Interviewer: The target is an HxlR family transcriptional regulator from Actinomycetes: MSNFDVFLSDCPARTTLGLIGNTWVAVVLVALGEQPRRYTALQARIGGISKKMLTQTLRDLERHGLVARPADHRYHLTELGRSLLDPIGALVRWAEEHTDELLDAQSVAR

The starting binder is an antibody Fv: VH: EVQLVQSGGGLVKPGGSLRLSCAASGITFSKSAMSWVRQAPGKGLEWVSVIDADDNTEYADSVKGRFTISRDNSKNTLYLQMNSLRAEDTAVYYCARLKPGILPNRVFGYWGQGTLVTVSS VL: DIQMTQSPSSLSASVGDRVTITCRASQSVDGALNWYQQKPGKAPKLLIYAVYLLESGVPSRFSGSGSETEFTLTISSLHPDDFATYYCQQGNPSSPITFGQGTKVEIK

Predicted complex (target, then binder):
């Protein structure tokens, strides 16, 4: 039997954590949580994302089974992708609630 | 703790003027987008105006040319100057802070207690 | 302008009931759909933004769903504290902010 995959077998979990630590991944997931979107609509909704970065982000999300694009060419969250919105939503809420504190820290003004 | 404390309401005759104030604490006011929303007695909510951190403003069609939104960052205070008041302007006026977000959406995250404005002969 | 139409205008329900409120937009709001609760004599309170995101401190019995032009607020098990009027609002920056006309929830 594998001697450490049972206890240290967090490669898939570490890969997932690495994925959702990417800012564009979180933003794409939230935007698709709002509604299914074609590529161009998704780029327009997010704003400020390059075509290269959006393509790579969608590819990574599809590879992990979080996003799919069936015959209508609209990206949507899978059931697994939708389940990820809870932890992502918590991070988004934290960031939005602490915007003032984060902005003050960046200003270094005292 | 965010607080929005309003003042300046009251009774005024048609054609008159009032200035509403909204004093903010617990936020970085100079970087906040702020708004006024009103509610006529027994009616629903109606957006009035918004001002962003760069002082760009927007107004509902029903108040354009009569109402002016402004802010004083040194006092952390939002204002609504209301001129040429009409009976249909009678409402409770709320100030609100827009919630910062990672996607475009104008969301009213914090609200003041409301100030009644009555326009009546 | 984007008109927001809620249904029903009012409803009566018992504690523990599942309650569903619908909001329909005259055109796509591009995911910028928010829900508020208002009790008599009080300011509105944000419940849900961006269709489905729950504001901090809002109980998990509240949920939002929908897309494009049709949206739903659901209370999975009604509590006495949920007696209030509920508003949907679209916040798309490309159009003036508009609210639905409200849905009054009364407890039997």
């Amino acid at each position: 039997m594998s001697n450490f995959d049972v206890f240290l077998s967090d490669c898939p979990a570490r890969t997932t954590l690495g994925l959702i630590g990417n800012t564009w991944v979180a933003v794409v997931l939230v935007a698709l949580g709002e509604q299914p979107r074609r590529y161009t609509a998704l780029q327009a909704r997010i704003g400020g994302i390059s075509k290269k970065m959006l393509t790579q982000t969608l590819r990574d999300l599809e590879r992990h089974g979080l996003v799919a694009r069936p015959a209508d060419h609209r990206y949507h969250l899978t059931e697994l992708g939708r389940s990820l919105l809870d932890p992502i939503g918590a991070l988004v809420r934290w960031a939005e609630e602490h915007t003032d504190e984060l902005l003050d820290a960046q200003s270094v003004a005292r | 703790e965010v607080q929005l404390v309003q003042s300046g309401g009251g009774l005024v005759k048609p054609g008159g003027s009032l200035r509403l104030s909204c004093a903010a604490s617990g936020i970085t006011f100079s970087k906040s987008a702020m708004s006024w929303v009103r509610q006529a007695p027994g009616k629903g909510l109606e957006w009035v105006s918004v001002i962003d951190a760069d002082d760009n403003t927007e107004y509902a069609d029903s108040v354009k040319g009569r109402f002016t939104i402004s802010r004083d960052n040194s006092k952390n205070t939002l204002y609504l100057q209301m001129n040429s008041l009409r009976a249909e302007d009678t409402a409770v006026y709320y100030c609100a802070r827009l919630k910062p977000g990672i996607l475009p959406n104008r969301v009213f995250g914090y609200w003041g207690q409301g100030t009644l404005v009555t326009v009546s002969s | 302008d984007i008109q927001m139409t809620q249904s029903p205008s009012s409803l009566s329900a018992s504690v523990g009931d599942r309650v569903t409120i619908t909001c329909r937009a005259s055109q796509s709001v591009d995911g910028a759909l928010n829900w508020y609760q208002q009790k008599p004599g009080k300011a509105p309170k944000l419940l849900i933004y961006a269709v489905y995101l729950l504001e901090s401190g809002v109980p998990s019995r509240f949920s939002g769903s929908g897309s494009e032009t049709e949206f739903t607020l659901t209370i999975s098990s009604l509590h006495p504290d949920d007696f209030a009027t509920y508003y949907c609002q679209q916040g798309n920056p490309s159009s003036p902010i508009t609210f639905g006309q409200g849905t009054k929830v009364e407890i039997k």

Where does it sit?

Designer: On a mostly helical surface, where a hydrophobic patch around V27, V30 and V92 lies near acidic E34, E96 and D100 and basic R37, R45 and R93. Target residues have no prefix, while H: and L: mark the antibody's heavy and light chains, each numbered sequentially. Every structure and binding verdict here comes from computation, not experiment. Each variant is compared with the parent, the best design so far.

Interviewer: How does H:R97->L/L:V51->Y affect the predicted favourability of binding?

Designer: It goes down sharply, and no reliable pose emerges. In the parent, H:R97 in CDR-H3 forms a salt bridge with D100, and L:V51 in CDR-L2 rests against E34. Leucine cannot supply that charge and tyrosine may be too bulky, but their effects can't be separated.

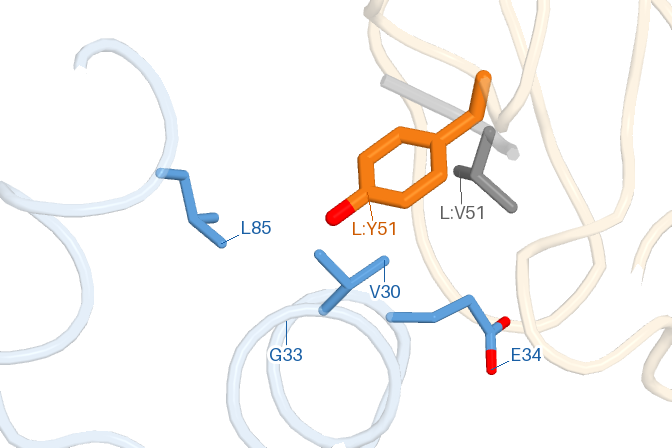
L:V51->Y near target V30, G33, E34 and L85, with the old side chain gray, the new one orange and target residues blue. Here and below, any dashes link polar atoms that lie close in one sampled model; the discussion ignores those that don't recur across predictions.

Interviewer: Does L:D30->S/L:G31->R improve on the parent?

Designer: No, predicted binding declines steeply, leaving no dependable pose. In CDR-L1, L:D30 pairs with R37 and hydrogen-bonds through its backbone to R37 and R45, while L:G31 grazes both. Removing an acid and adding a base beside two arginines plausibly turns attraction into repulsion.

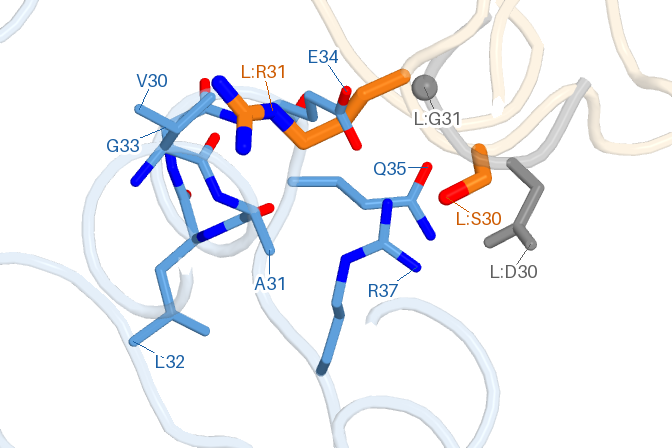
L:D30->S/L:G31->R laid onto the parent's pose, near target E34, Q35 and R37.

Interviewer: Does L:A50->Y weaken binding?

Designer: Yes, greatly, in the prediction. The small L:A50 in CDR-L2 packs against E34, and with tyrosine the complex can't be placed confidently. The ring may lack room among its present neighbours.

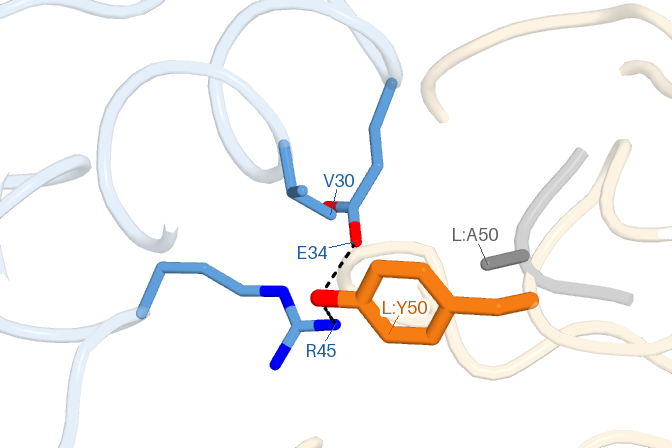
L:A50->Y near target V30, E34 and R45.

Interviewer: Does L:E55->Q weaken or strengthen the association?

Designer: It is predicted to strengthen it, so this becomes the parent. The CDR-L2 glutamate only brushes R93, and glutamine brushes R93 and E97, while H:K99 stops packing on E96. Those contacts don't explain the gain, though shedding a negative charge near E97 may ease repulsion.

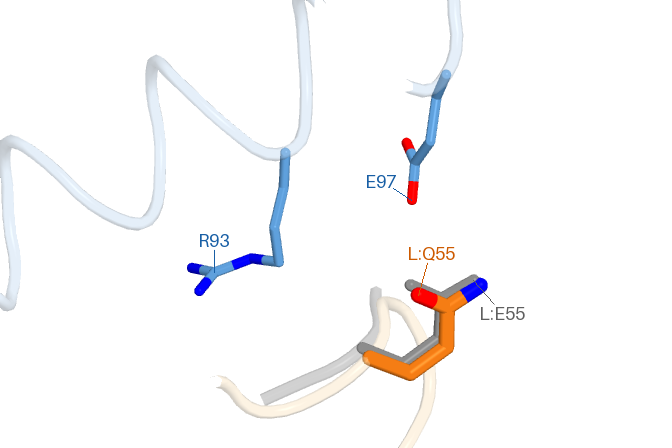
L:E55->Q near target R93 and E97.

Interviewer: Where does H:P100->R/L:Y52->W land relative to the parent?

Designer: Above it in predicted binding, and both mutations are kept. Arginine in CDR-H3 retains proline's packing on T99 and adds a salt bridge to D100. Tryptophan in CDR-L2 preserves tyrosine's hydrogen bond to the V30 backbone and its packing on G33, E34 and L85, and its larger ring also covers V30 and G89. Either could account for the gain.

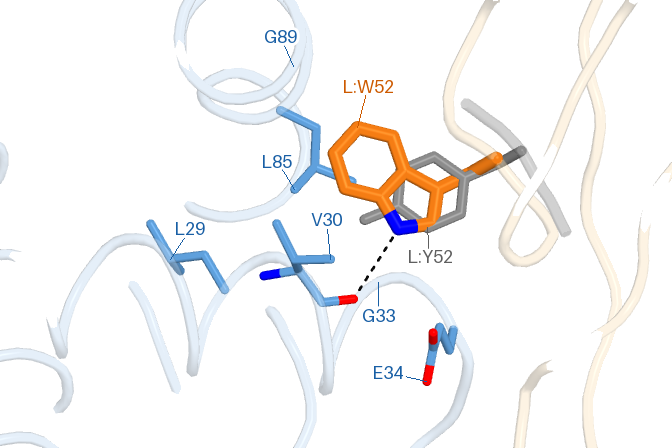
L:Y52->W near target V30, G33, E34, L85 and G89.

Interviewer: What does H:T28->H/H:G101->H do to the favourability of binding?

Designer: The computed favourability goes up, and both carry forward. In CDR-H1, H:H28 keeps threonine's packing and backbone bond with D100 but trades another hydrogen bond there for one to D104. H:H101 packs on and hydrogen-bonds to E96, which glycine hardly reached. H:K99 gains a salt bridge to E97, and H:I102 packs on E96 as L:Y49 stops doing so. Hydrogen-bond donors seem to suit this acidic stretch.

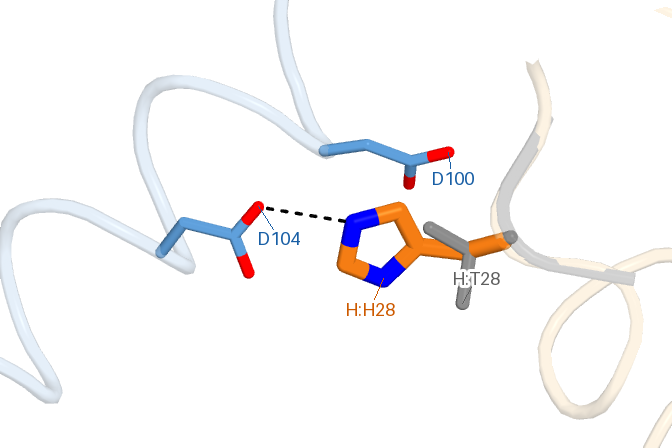
H:T28->H near target D100 and D104.

Interviewer: Is binding improved with H:R100->P/H:L103->I/H:P104->K/L:W52->F?

Designer: No, it is predicted to decline. Proline gives up the D100 salt bridge, and isoleucine holds A31 and R45 but loses leucine's contact with V30 and I46. Phenylalanine has no donor for the V30 backbone and misses G89. H:K104 adds a hydrogen bond to the A44 backbone, apparently too little to compensate.

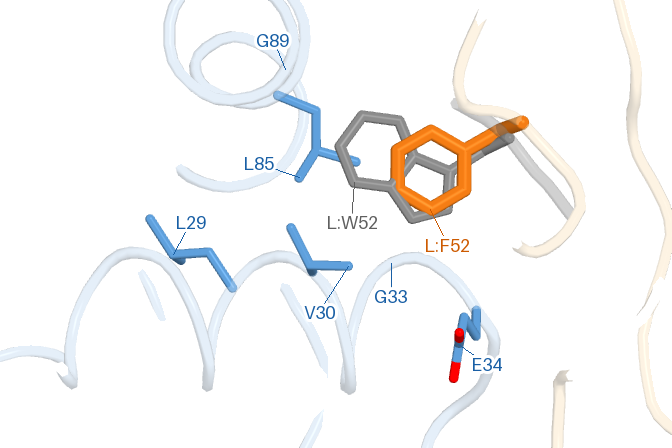
L:W52->F near target V30, G33, E34, L85 and G89.

Interviewer: Would H:R100->T/L:G31->N/L:A32->P/L:Y49->F weaken binding?

Designer: Yes, the predicted drop is large. H:T100 loses the D100 salt bridge, and the framework residue L:F49 loses tyrosine's hydrogen bond to E96. L:N31 and L:P32 now press on E34 and R45, but L:D30 loses its backbone bond to R45 and L:A50 leaves E34. CDR-L1 may be displaced, so added packing need not mean a better fit.

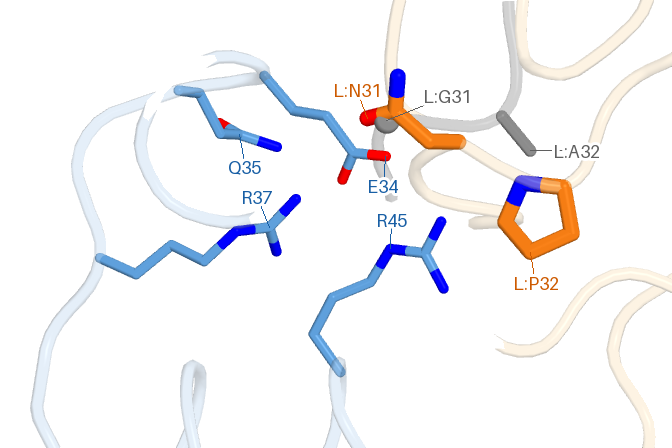
L:G31->N/L:A32->P near target E34, Q35, R37 and R45.

Interviewer: Is the association stronger or weaker with L:D30->E/L:G31->N/L:V51->I/L:S56->I?

Designer: Much weaker in the model, with no trustworthy pose. Glutamate keeps the charge that pairs with R37 but changes its reach, and the residues at L:31 and L:51 both grow beside E34. Isoleucine also can't make L:S56's hydrogen bond to E97. No single culprit is isolated.

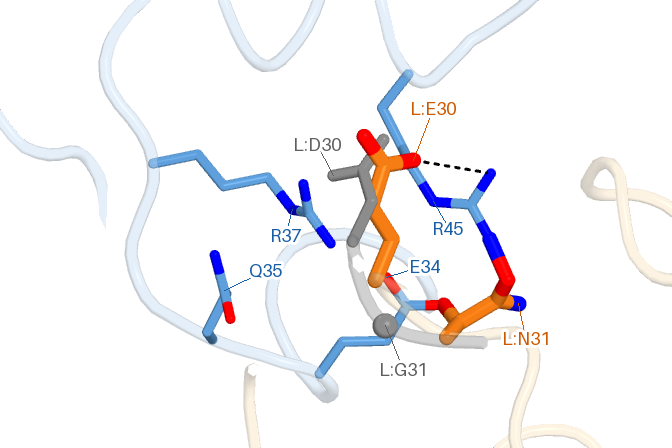
L:D30->E/L:G31->N near target E34, Q35, R37 and R45.

Interviewer: Where does H:H28->F/H:R100->P/H:H101->P/L:W52->Y fall against the parent?

Designer: Far below it in predicted binding. H:F28 packs on D100 and L103 but loses the D104 hydrogen bond. The prolines remove the D100 salt bridge and the E96 hydrogen bond, and L:Y52 still bonds to the V30 backbone but covers less surface. The combined polar losses along the acidic stretch probably matter.

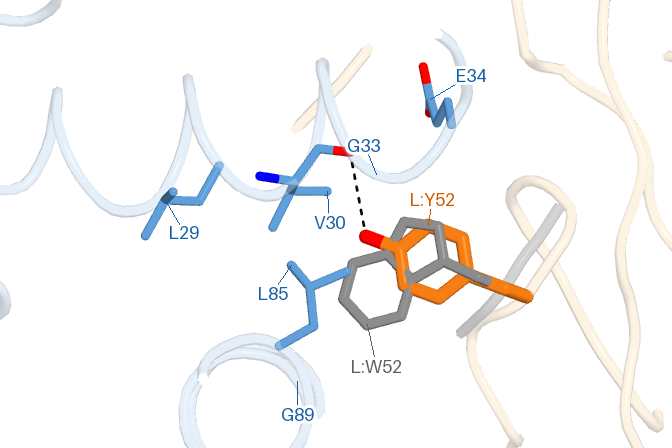
L:W52->Y near target V30, G33, E34, L85 and G89.

Interviewer: How is the favourability of binding affected by L:G31->K?

Designer: It falls steeply in the prediction, and no convincing pose remains. Glycine only skims E34, Q35, R37 and R45, yet this mutation alone is enough. Since neutral asparagine also appears in poor variants, I infer that space or backbone flexibility matters here, beyond any repulsion from the arginines.

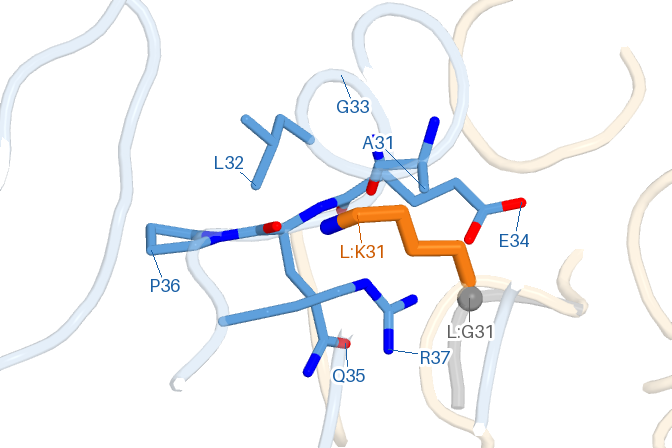
L:G31->K laid onto the parent's pose, near target E34, Q35 and R37.

Interviewer: Does H:R97->S/L:Y49->F bind better than the parent?

Designer: No, modelled binding declines. Serine is too short and uncharged to replace the salt bridge to D100, and phenylalanine lacks the hydroxyl that bonds to E96. H:K99 also loses its pairing with E97, so the hold on the acidic stretch appears to loosen.

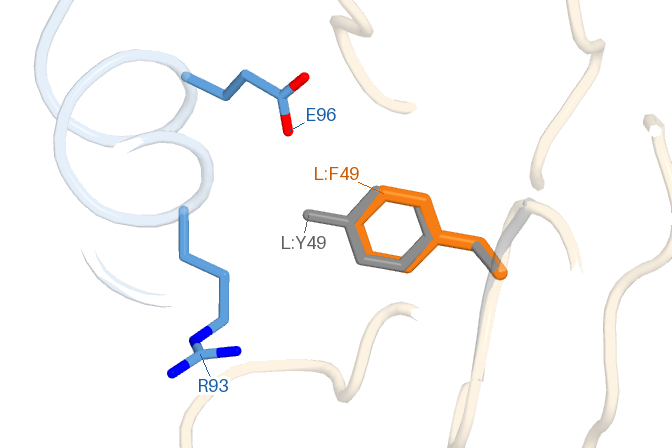
L:Y49->F near target R93 and E96.

Interviewer: Does H:E58->Y/H:H101->G/H:I102->L/H:L103->I weaken binding?

Designer: Yes, it is expected to. H:58 in CDR-H2 makes no lasting contact either way, and glycine gives up histidine's hold on E96. H:L102 keeps V92 and its backbone bond to E96 but no longer packs on V27, V30 or E96, while H:I103 retains leucine's partners this time. Side-chain shape seems to matter on this patch, even between isomers.

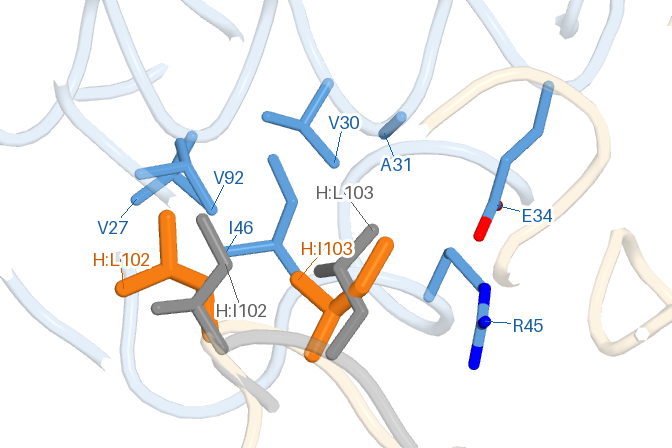
H:I102->L/H:L103->I near target V27, V30, A31, R45, I46 and V92.

Interviewer: Does H:L103->K/H:Y110->S/L:D30->L/L:Q55->R strengthen or weaken the association?

Designer: It weakens it greatly in the prediction, with no settled pose. Lysine puts a charge where H:L103 nestles among V30, A31, R45 and I46, and leucine at L:30 can't pair with R37. Both look costly, whereas H:Y110 and L:Q55 have only glancing contacts to lose.

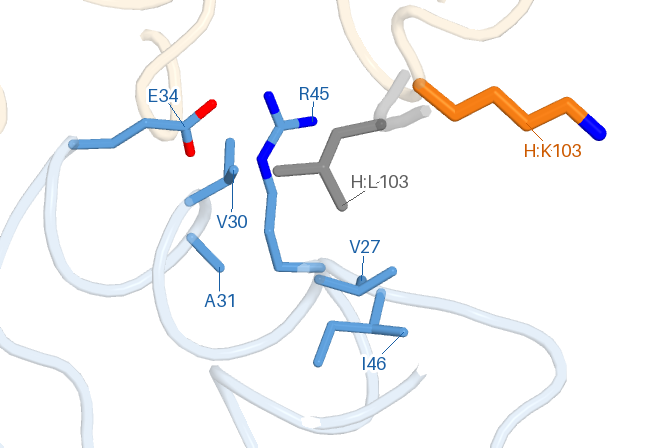
H:L103->K laid onto the parent's pose, near target V30, A31, R45 and I46.

Interviewer: Where does H:N105->Q/L:Y49->V/L:A50->Y/L:L54->D land?

Designer: Above the parent in predicted binding, and all four are kept. L:V49 gives up the hydrogen bond to E96, but L:Y50 makes one and packs on V30, E34 and E96. L:D54 adds a salt bridge with R93 to the existing backbone bond, while H:Q105, like asparagine, just grazes R45. Elsewhere, L:L53 gains packing on V92, H:R100 on E96 and H:P104 on I46, though H:H101 loses its E96 hydrogen bond and H:K99 its E97 pairing.

L:A50->Y fares badly alone in the earlier parent, so shrinking its neighbour L:49 may make room for the ring. That is an inference, since other positions differ too.

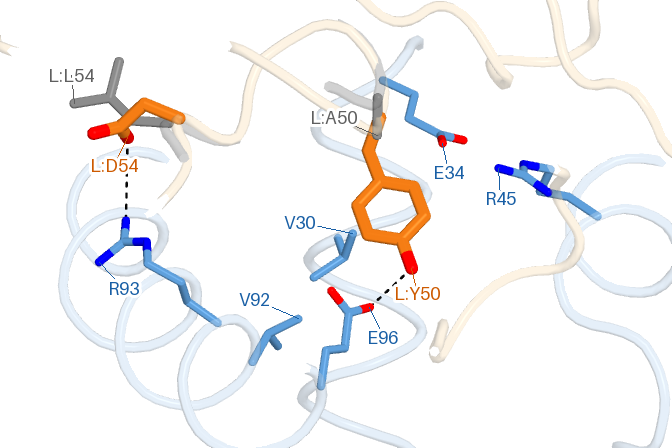
L:A50->Y/L:L54->D near target V30, E34, R93 and E96.

Interviewer: What happens to the favourability of binding with H:R97->H/L:L53->V?

Designer: It is predicted to go down. Histidine, shorter and mostly neutral, loses the D100 salt bridge. In CDR-L2, L:L53 packs on G89 and V92, whereas valine only skims V30 and G89. Both replacements seem to lack reach.

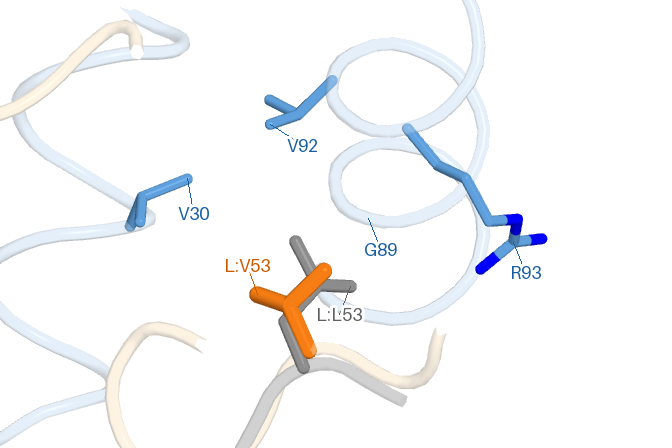
L:L53->V near target V30, G89 and V92.

Interviewer: Compared with the parent, does H:L103->Y/L:L53->H improve binding?

Designer: No, predicted binding declines sharply, and the pose becomes uncertain. One leucine fits against V30, A31, R45 and I46, the other against G89 and V92. Rigid, more polar rings probably suit these largely hydrophobic spots poorly, though neither is tested alone.

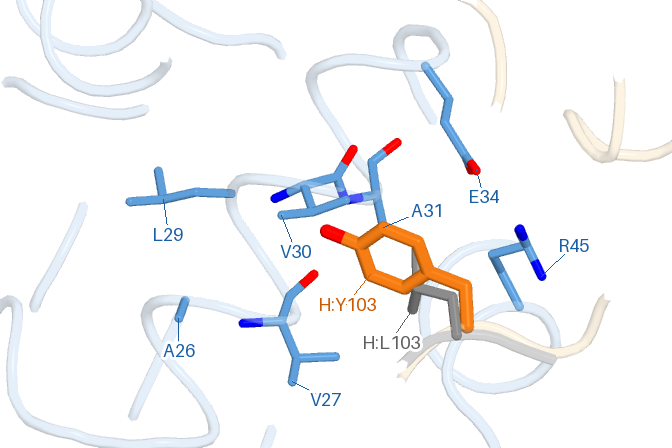
H:L103->Y laid onto the parent's pose, near target V27, V30, A31 and R45.

Interviewer: Does H:P104->A/L:G31->Y/L:W52->R/L:S56->D weaken binding?

Designer: Yes, severely in the model, which finds no credible pose. Alanine removes the proline ring that packs on I46, and tyrosine fills the apparently tight L:31 position. Arginine replaces tryptophan's broad face against V30, L85 and G89, and aspartate puts an acid where serine bonds to E97. Any of these could contribute.

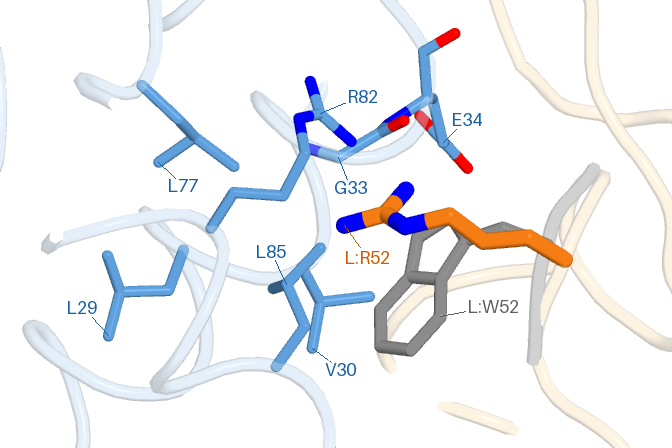
L:W52->R laid onto the parent's pose, near target V30, G33, E34 and L85.

Interviewer: Which design comes out best overall?

Designer: The one combining H:T28->H/H:P100->R/H:G101->H/H:N105->Q with L:Y49->V/L:A50->Y/L:Y52->W/L:L54->D/L:E55->Q. It is predicted to bind far better than the start, with a confidently modelled interface.

Its sequence is: VH: EVQLVQSGGGLVKPGGSLRLSCAASGIHFSKSAMSWVRQAPGKGLEWVSVIDADDNTEYADSVKGRFTISRDNSKNTLYLQMNSLRAEDTAVYYCARLKRHILPQRVFGYWGQGTLVTVSS VL: DIQMTQSPSSLSASVGDRVTITCRASQSVDGALNWYQQKPGKAPKLLIVYVWLDQSGVPSRFSGSGSETEFTLTISSLHPDDFATYYCQQGNPSSPITFGQGTKVEIK

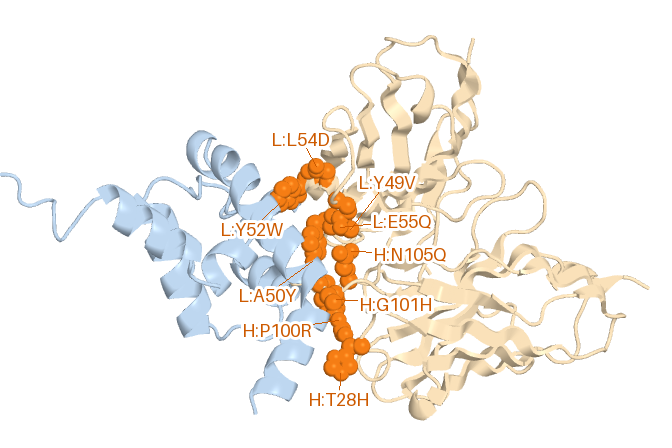
The whole final complex, with the target pale blue, the binder pale orange and side chains that differ from the start as orange spheres.

Interviewer: What does this target want from a binder?

Designer: The predictions favor a close hydrophobic fit bordered by matched charges. H:I102, H:L103 and L:L53 supply aliphatic packing across V27, V30, A31, I46 and V92. At L:52, they favor a large aromatic that can donate a hydrogen bond to the V30 backbone. The acidic stretch suits bases and donors: H:R97 and H:R100 for D100, H:H28 for D104, H:K99 and L:Y50 for E96, and L:S56 for E97. The target's arginines suit acids, with L:D30 at R37, L:D54 at R93 and L:E68 at R74.

The predictions argue against replacing L:G31, putting charged or aromatic residues at H:103, giving up the D100 salt bridges, and placing tyrosine at L:50 while L:49 is still bulky. Most mutations come in groups, so the overall pattern is better supported than any one residue's share.